Researcher: The target is DNA ligase D, 3'-phosphoesterase domain protein.

Target sequence: MPEHPIYVIQKHAASHLHYDFRLEVCGVLKSWAIPKGPSTDPRVKRLAMPTEDHPLEYATFEGVIPEGQYGAGTVMVWDIGTYRNLRGDEADMEQAYGEGRIEVWLEGRKLKGGYALIRAGRMGDKRGWLLIKMRDEYANKPEDPAVTEPDSALTGRTLEEISGG

Starting minibinder: SEEERRERFEKFEKALKEIFKKSKDKRDLLKRIKDLAKKYGIDEDSLKFLLKQVKDSDDREVIFDFTLSFFQLVKFDQ

All structures and outcomes here come from computation, not from experiment.

For the first trial, is Phe9Trp+Phe66Leu a stronger binder, a weaker binder, or no change?

Modeller: No change is predicted, so the starting design remains the parent. Trp9, in helix 1, lies against target His16 as the phenylalanine does. In helix 4, the smaller Leu66 keeps target Leu47 but loses Leu130, while binder Ser69 picks up Leu47. Both replacements are hydrophobic, which may be why the pair is tolerated.

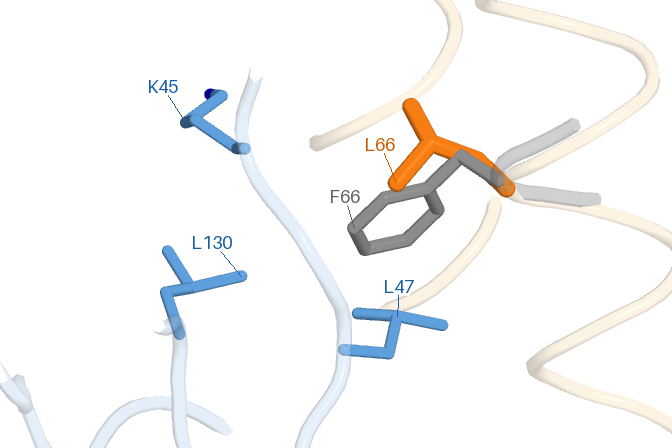
Phe66Leu, with the old side chain in gray, the new one in orange, and target Lys45, Leu47 and Leu130 in blue. Only one of the repeated predictions is pictured each time, with dashes for its possible hydrogen bonds; the text goes by what most predictions agree on, which may be fewer bonds.

Researcher: After Phe66Tyr+Phe70Trp, does the binder hold the target more or less tightly?

Modeller: Far less tightly, the predictions say. In the parent, these helix 4 rings share target Leu47, with Phe66 also reaching target Leu130 and Phe70 target Met123. The variant cannot be placed reliably, so its contacts are unknown. An added hydroxyl and a larger ring may fit this nonpolar patch poorly, and either could be responsible.

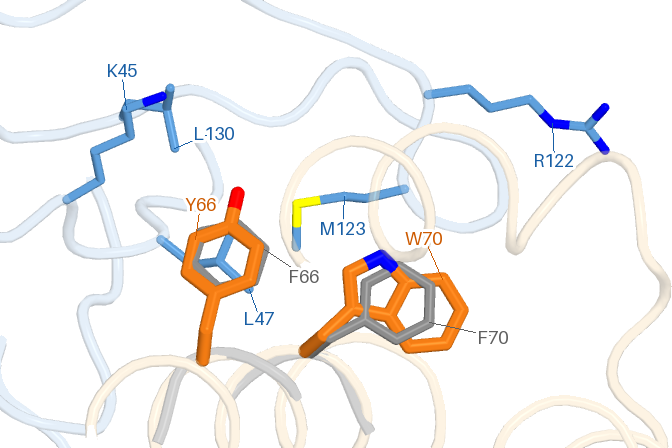
Phe66Tyr+Phe70Trp near target Leu47, Met123 and Leu130.

Researcher: Would Phe70His+Gln72Phe hurt how the binder sticks?

Modeller: Yes, it's predicted to hurt. His70 still meets target Leu47 and Met123, but offers them a more polar ring. Phe72, also in helix 4, stays against target His16 and Pro35 but cannot make glutamine's hydrogen bond to the Leu17 backbone. Either change could explain the drop, which comes despite binder Ser69 gaining target Leu47.

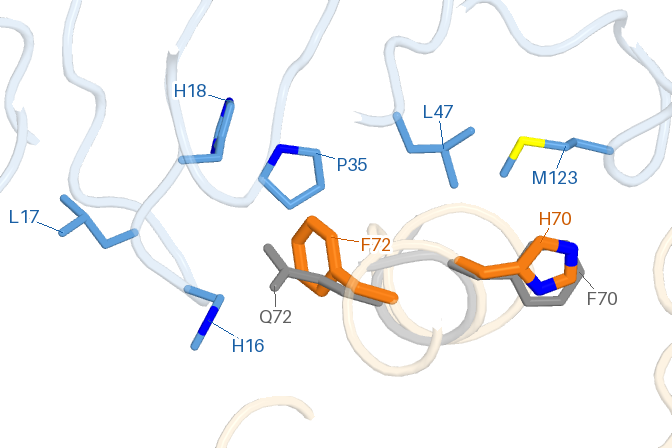
Phe70His+Gln72Phe with target His16, Leu17, Pro35, Leu47 and Met123.

Researcher: Could you say whether the binder attaches better after Asp56Glu+Leu68Ser?

Modeller: Yes, it is predicted to attach better, and this becomes the parent. Asp56 in helix 3 only grazes target Lys45. Glutamate, one carbon longer, forms a salt bridge with that lysine, while binder Gln53 loses its hydrogen bond to it. In helix 4, Leu68 has no lasting contact and Ser68 just brushes target Lys36. Binder Glu13 and Asp65 gain salt bridges to target Lys36 and Arg46 respectively, and binder Ser69 gains target Leu47. Better charge pairing plausibly helps, though neither mutation can be credited alone.

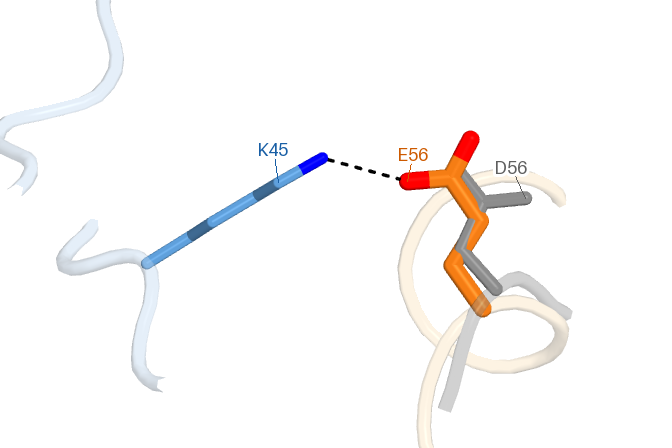
Asp56Glu beside target Lys45.

Researcher: True or false: Phe66Ala+Leu73Arg would outperform the new parent.

Modeller: False, it is expected to underperform badly, and no dependable bound structure emerges. Alanine removes the ring that covers target Leu47 and Leu130. Leu73 in helix 4 nestles among target Pro35, Leu47, Met49 and Met123, where burying arginine's charge is probably costly.

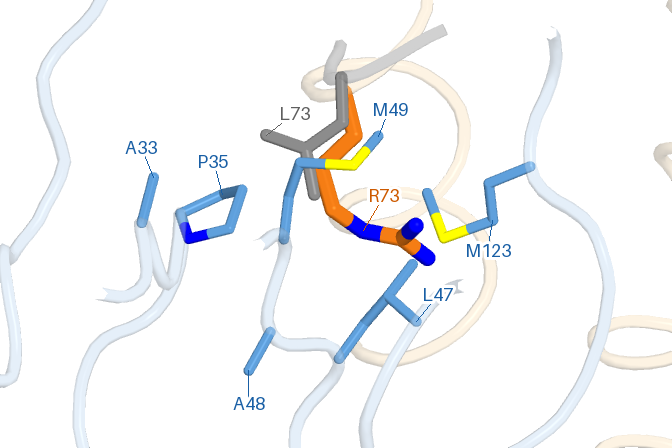
Leu73Arg, overlaid on the parent's pose, among target Pro35, Leu47, Met49 and Met123.

Researcher: Where does Asp65Tyr+Val74Lys belong: stronger, weaker, or unchanged?

Modeller: Much weaker in the prediction, with its position on the target uncertain. Both sites are in helix 4. Asp65 rests on target Lys36 and pairs with Arg46, and tyrosine lacks the charge for that pairing. Val74 touches target Met123, so lysine would bring a charge to a nonpolar contact. Both may contribute.

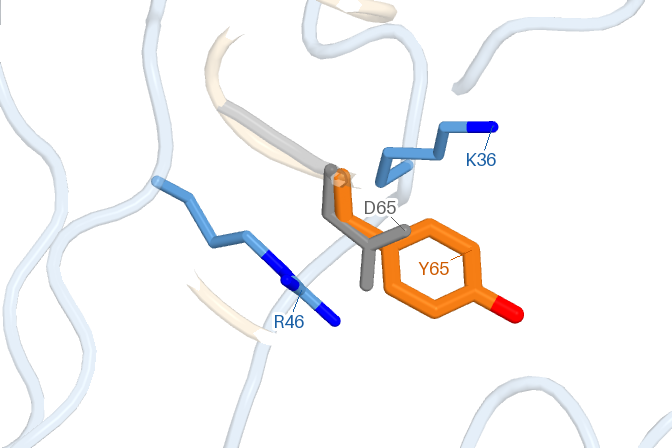
Asp65Tyr, overlaid on the parent's pose, beside target Lys36 and Arg46.

Researcher: After Val62Gln+Asp77Phe, is binding tighter or looser?

Modeller: Tighter, as modelled, and both mutations join the parent. Val62 in helix 4 hardly reaches target Val44, whereas Gln62 hydrogen-bonds to the backbone of target Lys45. In the binder's tail loop, position 77 trades a hydrogen bond to target His16 for ring packing against His18, Ala33, Met49 and Thr51. Together these gains seem to outweigh the loss of binder Glu13's bridge to target Lys36, Ser46's bond to the target Arg122 backbone, and Phe49's contact with target Met123.

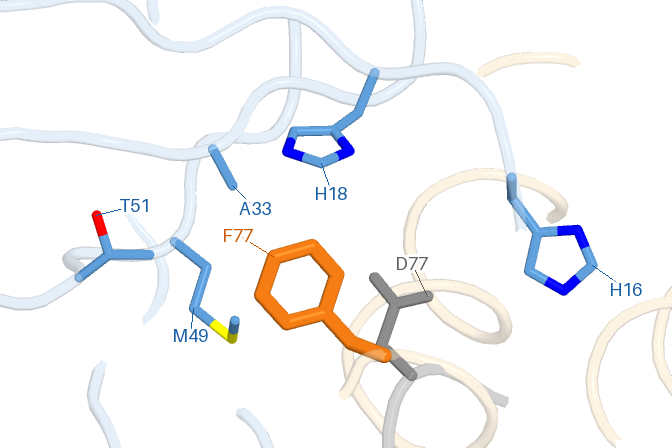
Asp77Phe with target His16, His18, Ala33, Met49 and Thr51.

Researcher: Would Phe49Tyr+Leu73Asp harm the binder's hold?

Modeller: Yes, it's predicted to do great harm, leaving no trustworthy pose. Phe49 in helix 3 lies over target Leu47, Ala120 and Gly121, where a hydroxyl may not fit. Asp73 would put a charge into leucine's hydrophobic site. Charges of both signs at 73 now accompany large losses, although each comes with a second mutation.

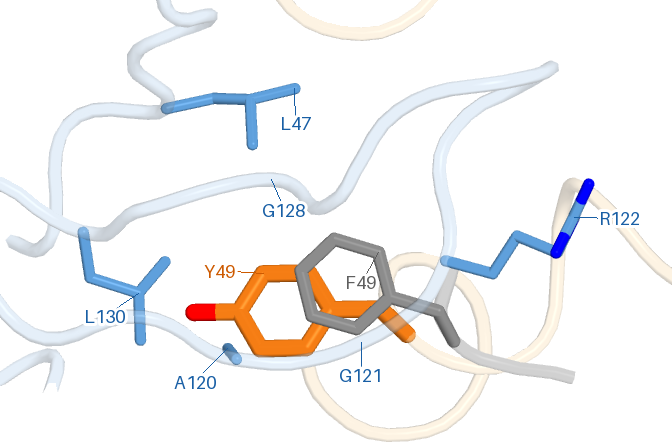
Phe49Tyr, overlaid on the parent's pose, near target Leu47, Ala120 and Gly121.

Researcher: Does Gln53Leu+Phe70His attach better than the parent?

Modeller: No, it is computed to attach far less well, and its placement is unresolved. Gln53 in helix 3 only skims target Lys45 and Leu130, while Phe70 sits against target Leu47 and Met123. His70 has now appeared in two losing pairs, which casts suspicion on the polar ring without clearing Leu53.

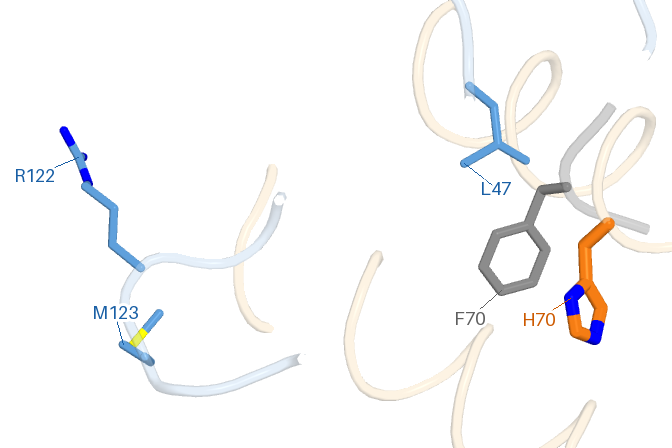
Phe70His beside target Leu47, Arg122 and Met123.

Researcher: True or false: Gln72Phe+Gln78Asn would beat the parent.

Modeller: False, the two are predicted to tie. Phe72 again keeps target His16 and Pro35 and gives up the Leu17 backbone bond. At the binder's tip, the shorter Asn78 loses a faint touch on target Tyr70 and Gly71. The backbone bond seems dispensable here, pointing to His70 as the likelier problem in Phe70His+Gln72Phe.

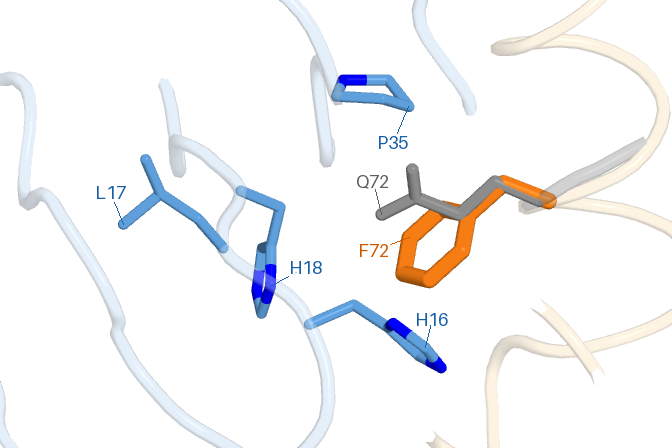
Gln72Phe with target His16, Leu17, His18 and Pro35.

Researcher: How would you sort Phe20Val+Val74Leu: stronger, weaker, or no change?

Modeller: No change in predicted binding, so the parent stays. Position 20 in helix 1 makes no persistent target contact with either side chain. Leu74 meets target Met123 as valine does, keeping that contact nonpolar. The contacts that binder Glu13, Ser46 and Phe49 lose with Val62Gln+Asp77Phe return, without evident benefit.

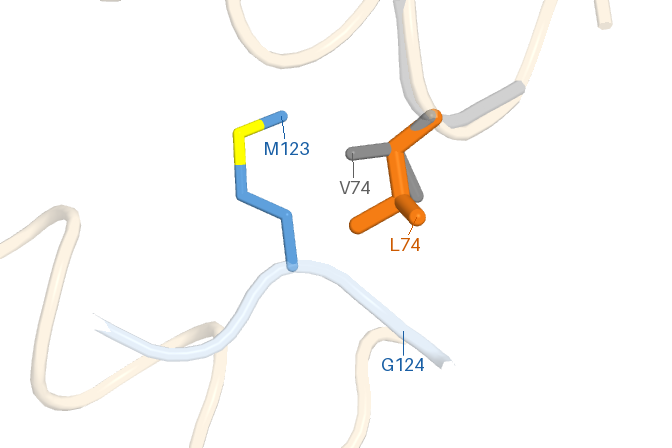
Val74Leu near target Met123 and Gly124.

Researcher: With Glu2Thr+Gln72Phe, does the binder bind more or less strongly?

Modeller: Apparently neither; computed binding looks unchanged. Thr2, at the start of helix 1, touches target Ser15 just as glutamate does. Phe72 once more retains target His16 and Pro35 without the bond to Leu17. Perhaps the ring's packing makes up for it.

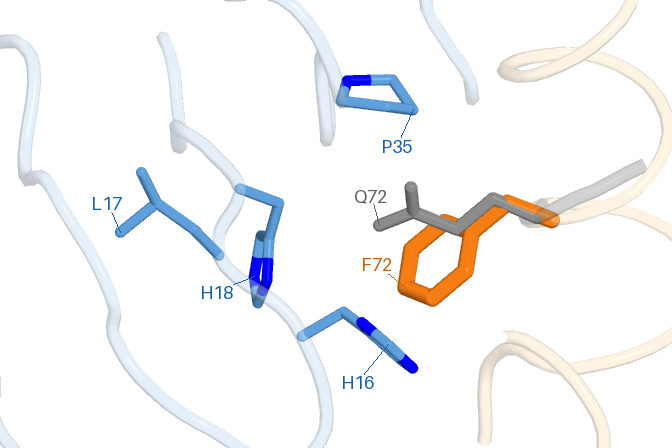
Gln72Phe alongside target His16, Leu17, His18 and Pro35.

Researcher: Would Gln62Trp+Phe77Tyr hurt binding?

Modeller: No, little effect is expected, and the parent is kept. Trp62 preserves the hydrogen bond to the target Lys45 backbone and also leans on that residue. Tyr77 covers the same patch as phenylalanine, so either ring appears to serve. Binder Glu56 and Asp65 lose their bridges to target Lys45 and Arg46. In possible compensation, binder Asp45 gains a bridge to target Arg122, Gln53 bonds to target Lys45, and Phe49 regains target Met123.

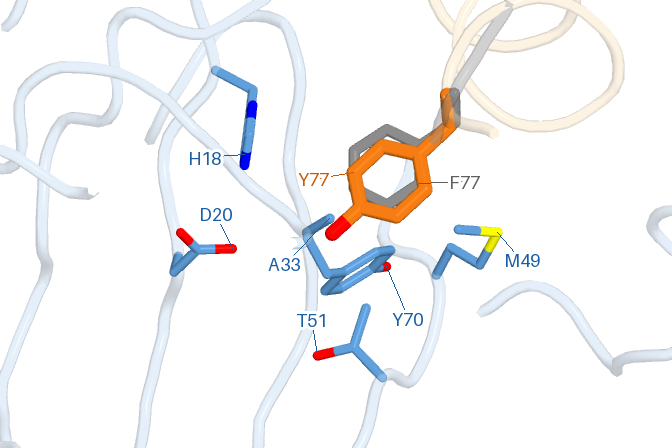
Phe77Tyr with target His18, Ala33, Met49 and Thr51.

Researcher: Could you say whether Arg6Val+Asp45Glu improves attachment?

Modeller: No, modelled attachment is about as before. Arg6 in helix 1 glances off target Ser15 and His16, while Val6 settles against Ser15. In helix 3, Glu45 rests on target Arg122 as aspartate does. Lengthening the acid here yields no new salt bridge, unlike at position 56.

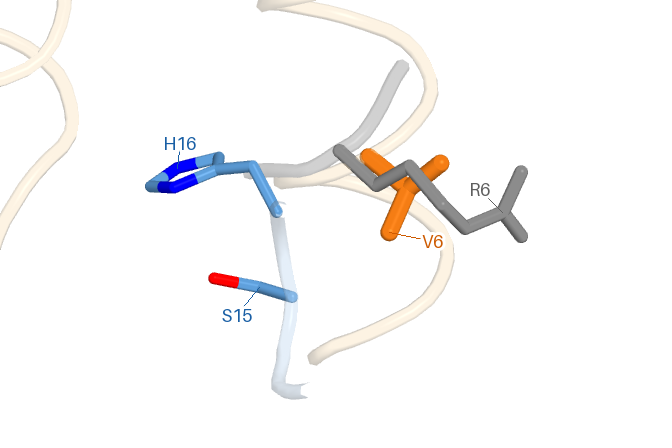
Arg6Val beside target Ser15 and His16.

Researcher: True or false: Ser68Ala+Ser69Pro would bind better than the parent.

Modeller: False, it is predicted to fall far short, with no reliable docked arrangement. Ser68 is only marginally in touch with target Lys36, but Ser69 sits against target Pro35 and Leu47. Proline lacks the backbone hydrogen a helix needs, so a likely explanation is distortion of helix 4, which carries much of the interface.

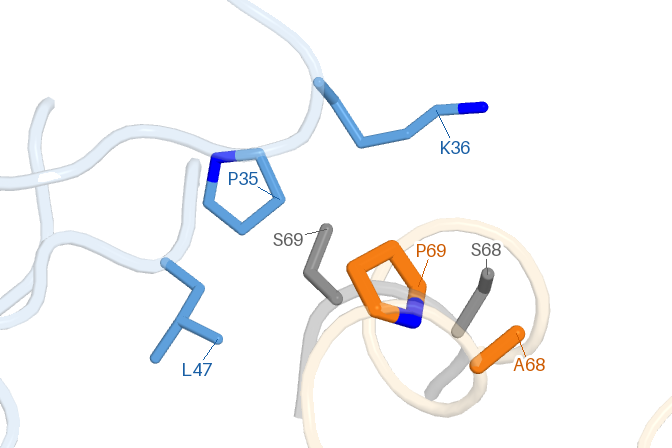
Ser68Ala+Ser69Pro near target Pro35, Lys36 and Leu47.

Researcher: Is Asp65Tyr+Phe66Arg stronger, weaker, or the same?

Modeller: Far weaker by prediction, and its contacts cannot be assigned. In this parent, Asp65 bridges to both target Lys36 and Arg46, and Phe66 covers target Leu47 and Leu130. The pair removes an acid and adds a positive charge near basic target residues, while giving up a hydrophobic ring. Any of these could matter.

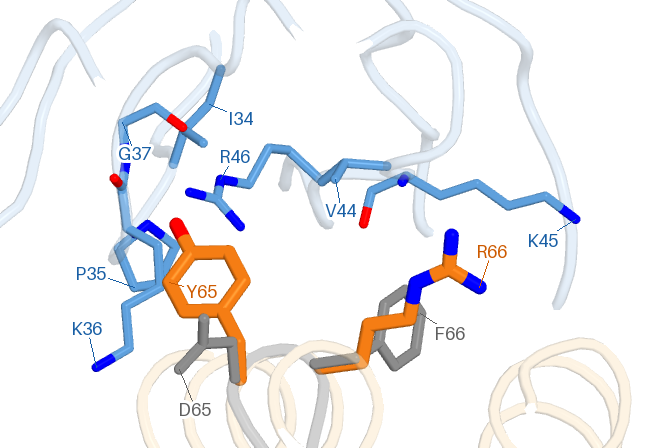
Asp65Tyr+Phe66Arg, overlaid on the parent's pose, near target Lys36, Lys45 and Arg46.

Researcher: After Phe66Ile+Phe70Arg, is the target held more or less firmly?

Modeller: Much less firmly, as computed, and the binder shifts position. Ile66 keeps target Leu130 but loses Leu47, while Arg70 lies on target Leu47 and Met49 and leaves Met123. In helix 3, Asp45, Ser46 and Phe49 lose target Arg122, Gly124 and Gly121 respectively. New links from binder Arg5, Glu13 and Phe49 to target Ser15, Lys36 and Gly128 do not make up the loss. A branched side chain and a charged one presumably match this surface less well than two flat rings.

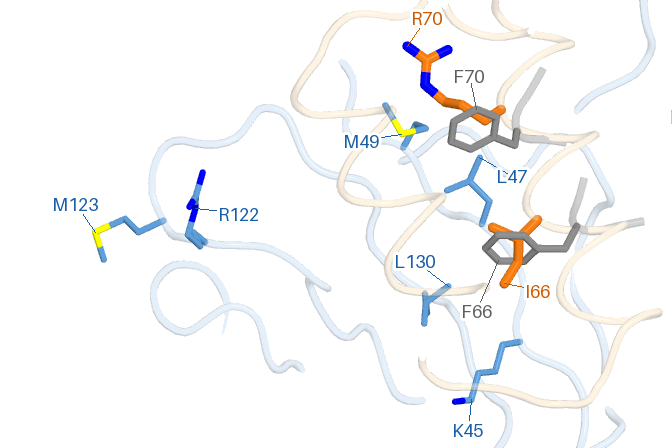
Phe66Ile+Phe70Arg with target Leu47, Met49, Met123 and Leu130.

Researcher: Would Phe66Tyr+Phe76Lys hurt how the binder sticks?

Modeller: Yes, it's predicted to hurt greatly. Tyr66 only brushes target Lys45, Leu47 and Leu130. At the end of helix 4, Lys76 loses phenylalanine's light contact with target Ser15 and His16. Binder Gln72 also loses its bond to target Leu17, and Phe77 comes away from target His18 and Ala33. Both pairs containing Tyr66 fare badly, suggesting that its hydroxyl is unwelcome, though neither isolates it.

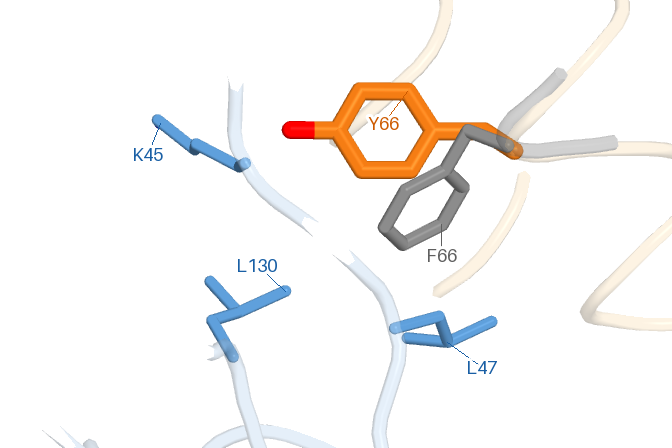
Phe66Tyr beside target Lys45, Leu47 and Leu130.

Researcher: Which design comes out best overall?

Modeller: The one carrying Asp56Glu+Val62Gln+Leu68Ser+Asp77Phe. It is predicted to bind better than the start, and its interface is modelled with confidence.

Its sequence is: SEEERRERFEKFEKALKEIFKKSKDKRDLLKRIKDLAKKYGIDEDSLKFLLKQVKESDDREQIFDFTSSFFQLVKFFQ

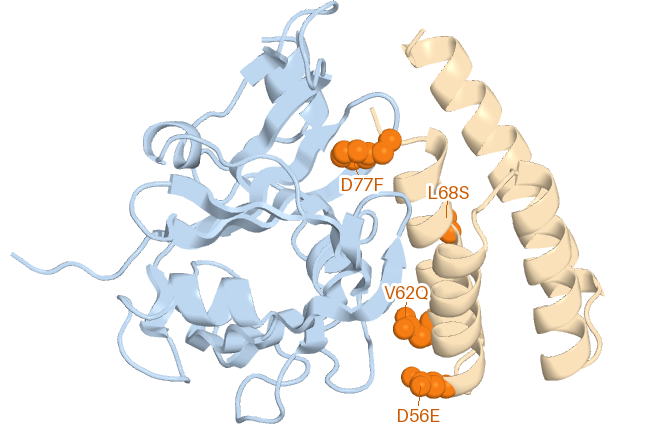
The whole final complex, with the target in pale blue, the binder in pale orange, and side chains that differ from the start as orange spheres.

Researcher: What does this target want from a binder?

Modeller: The predictions favor a hydrophobic core, with binder Phe49, Phe66, Phe70, Leu73 and Val74 covering the surface around target Leu47, Met49, Met123 and Leu130. Leucine appears acceptable at 66 and 74. Phenylalanine or tyrosine at binder position 77 extends the packing to target His18, Ala33 and Thr51.

Around that core, they favor acids at binder positions 56 and 65, facing target Lys45, Lys36 and Arg46, and a side chain at 62 that can hydrogen-bond to the target Lys45 backbone. Binder positions 2, 6, 9, 20, 45, 72 and 78 accept the replacements tried without clear gain.

They disfavor charge at binder positions 66, 70, 73 and 74, tyrosine at 65 or 66, histidine at 70, and proline within helix 4. Alanine or isoleucine at 66, tryptophan at 70 and tyrosine at 49 are also suspect. Because every mutation comes in a pair, these single-position preferences remain inferences.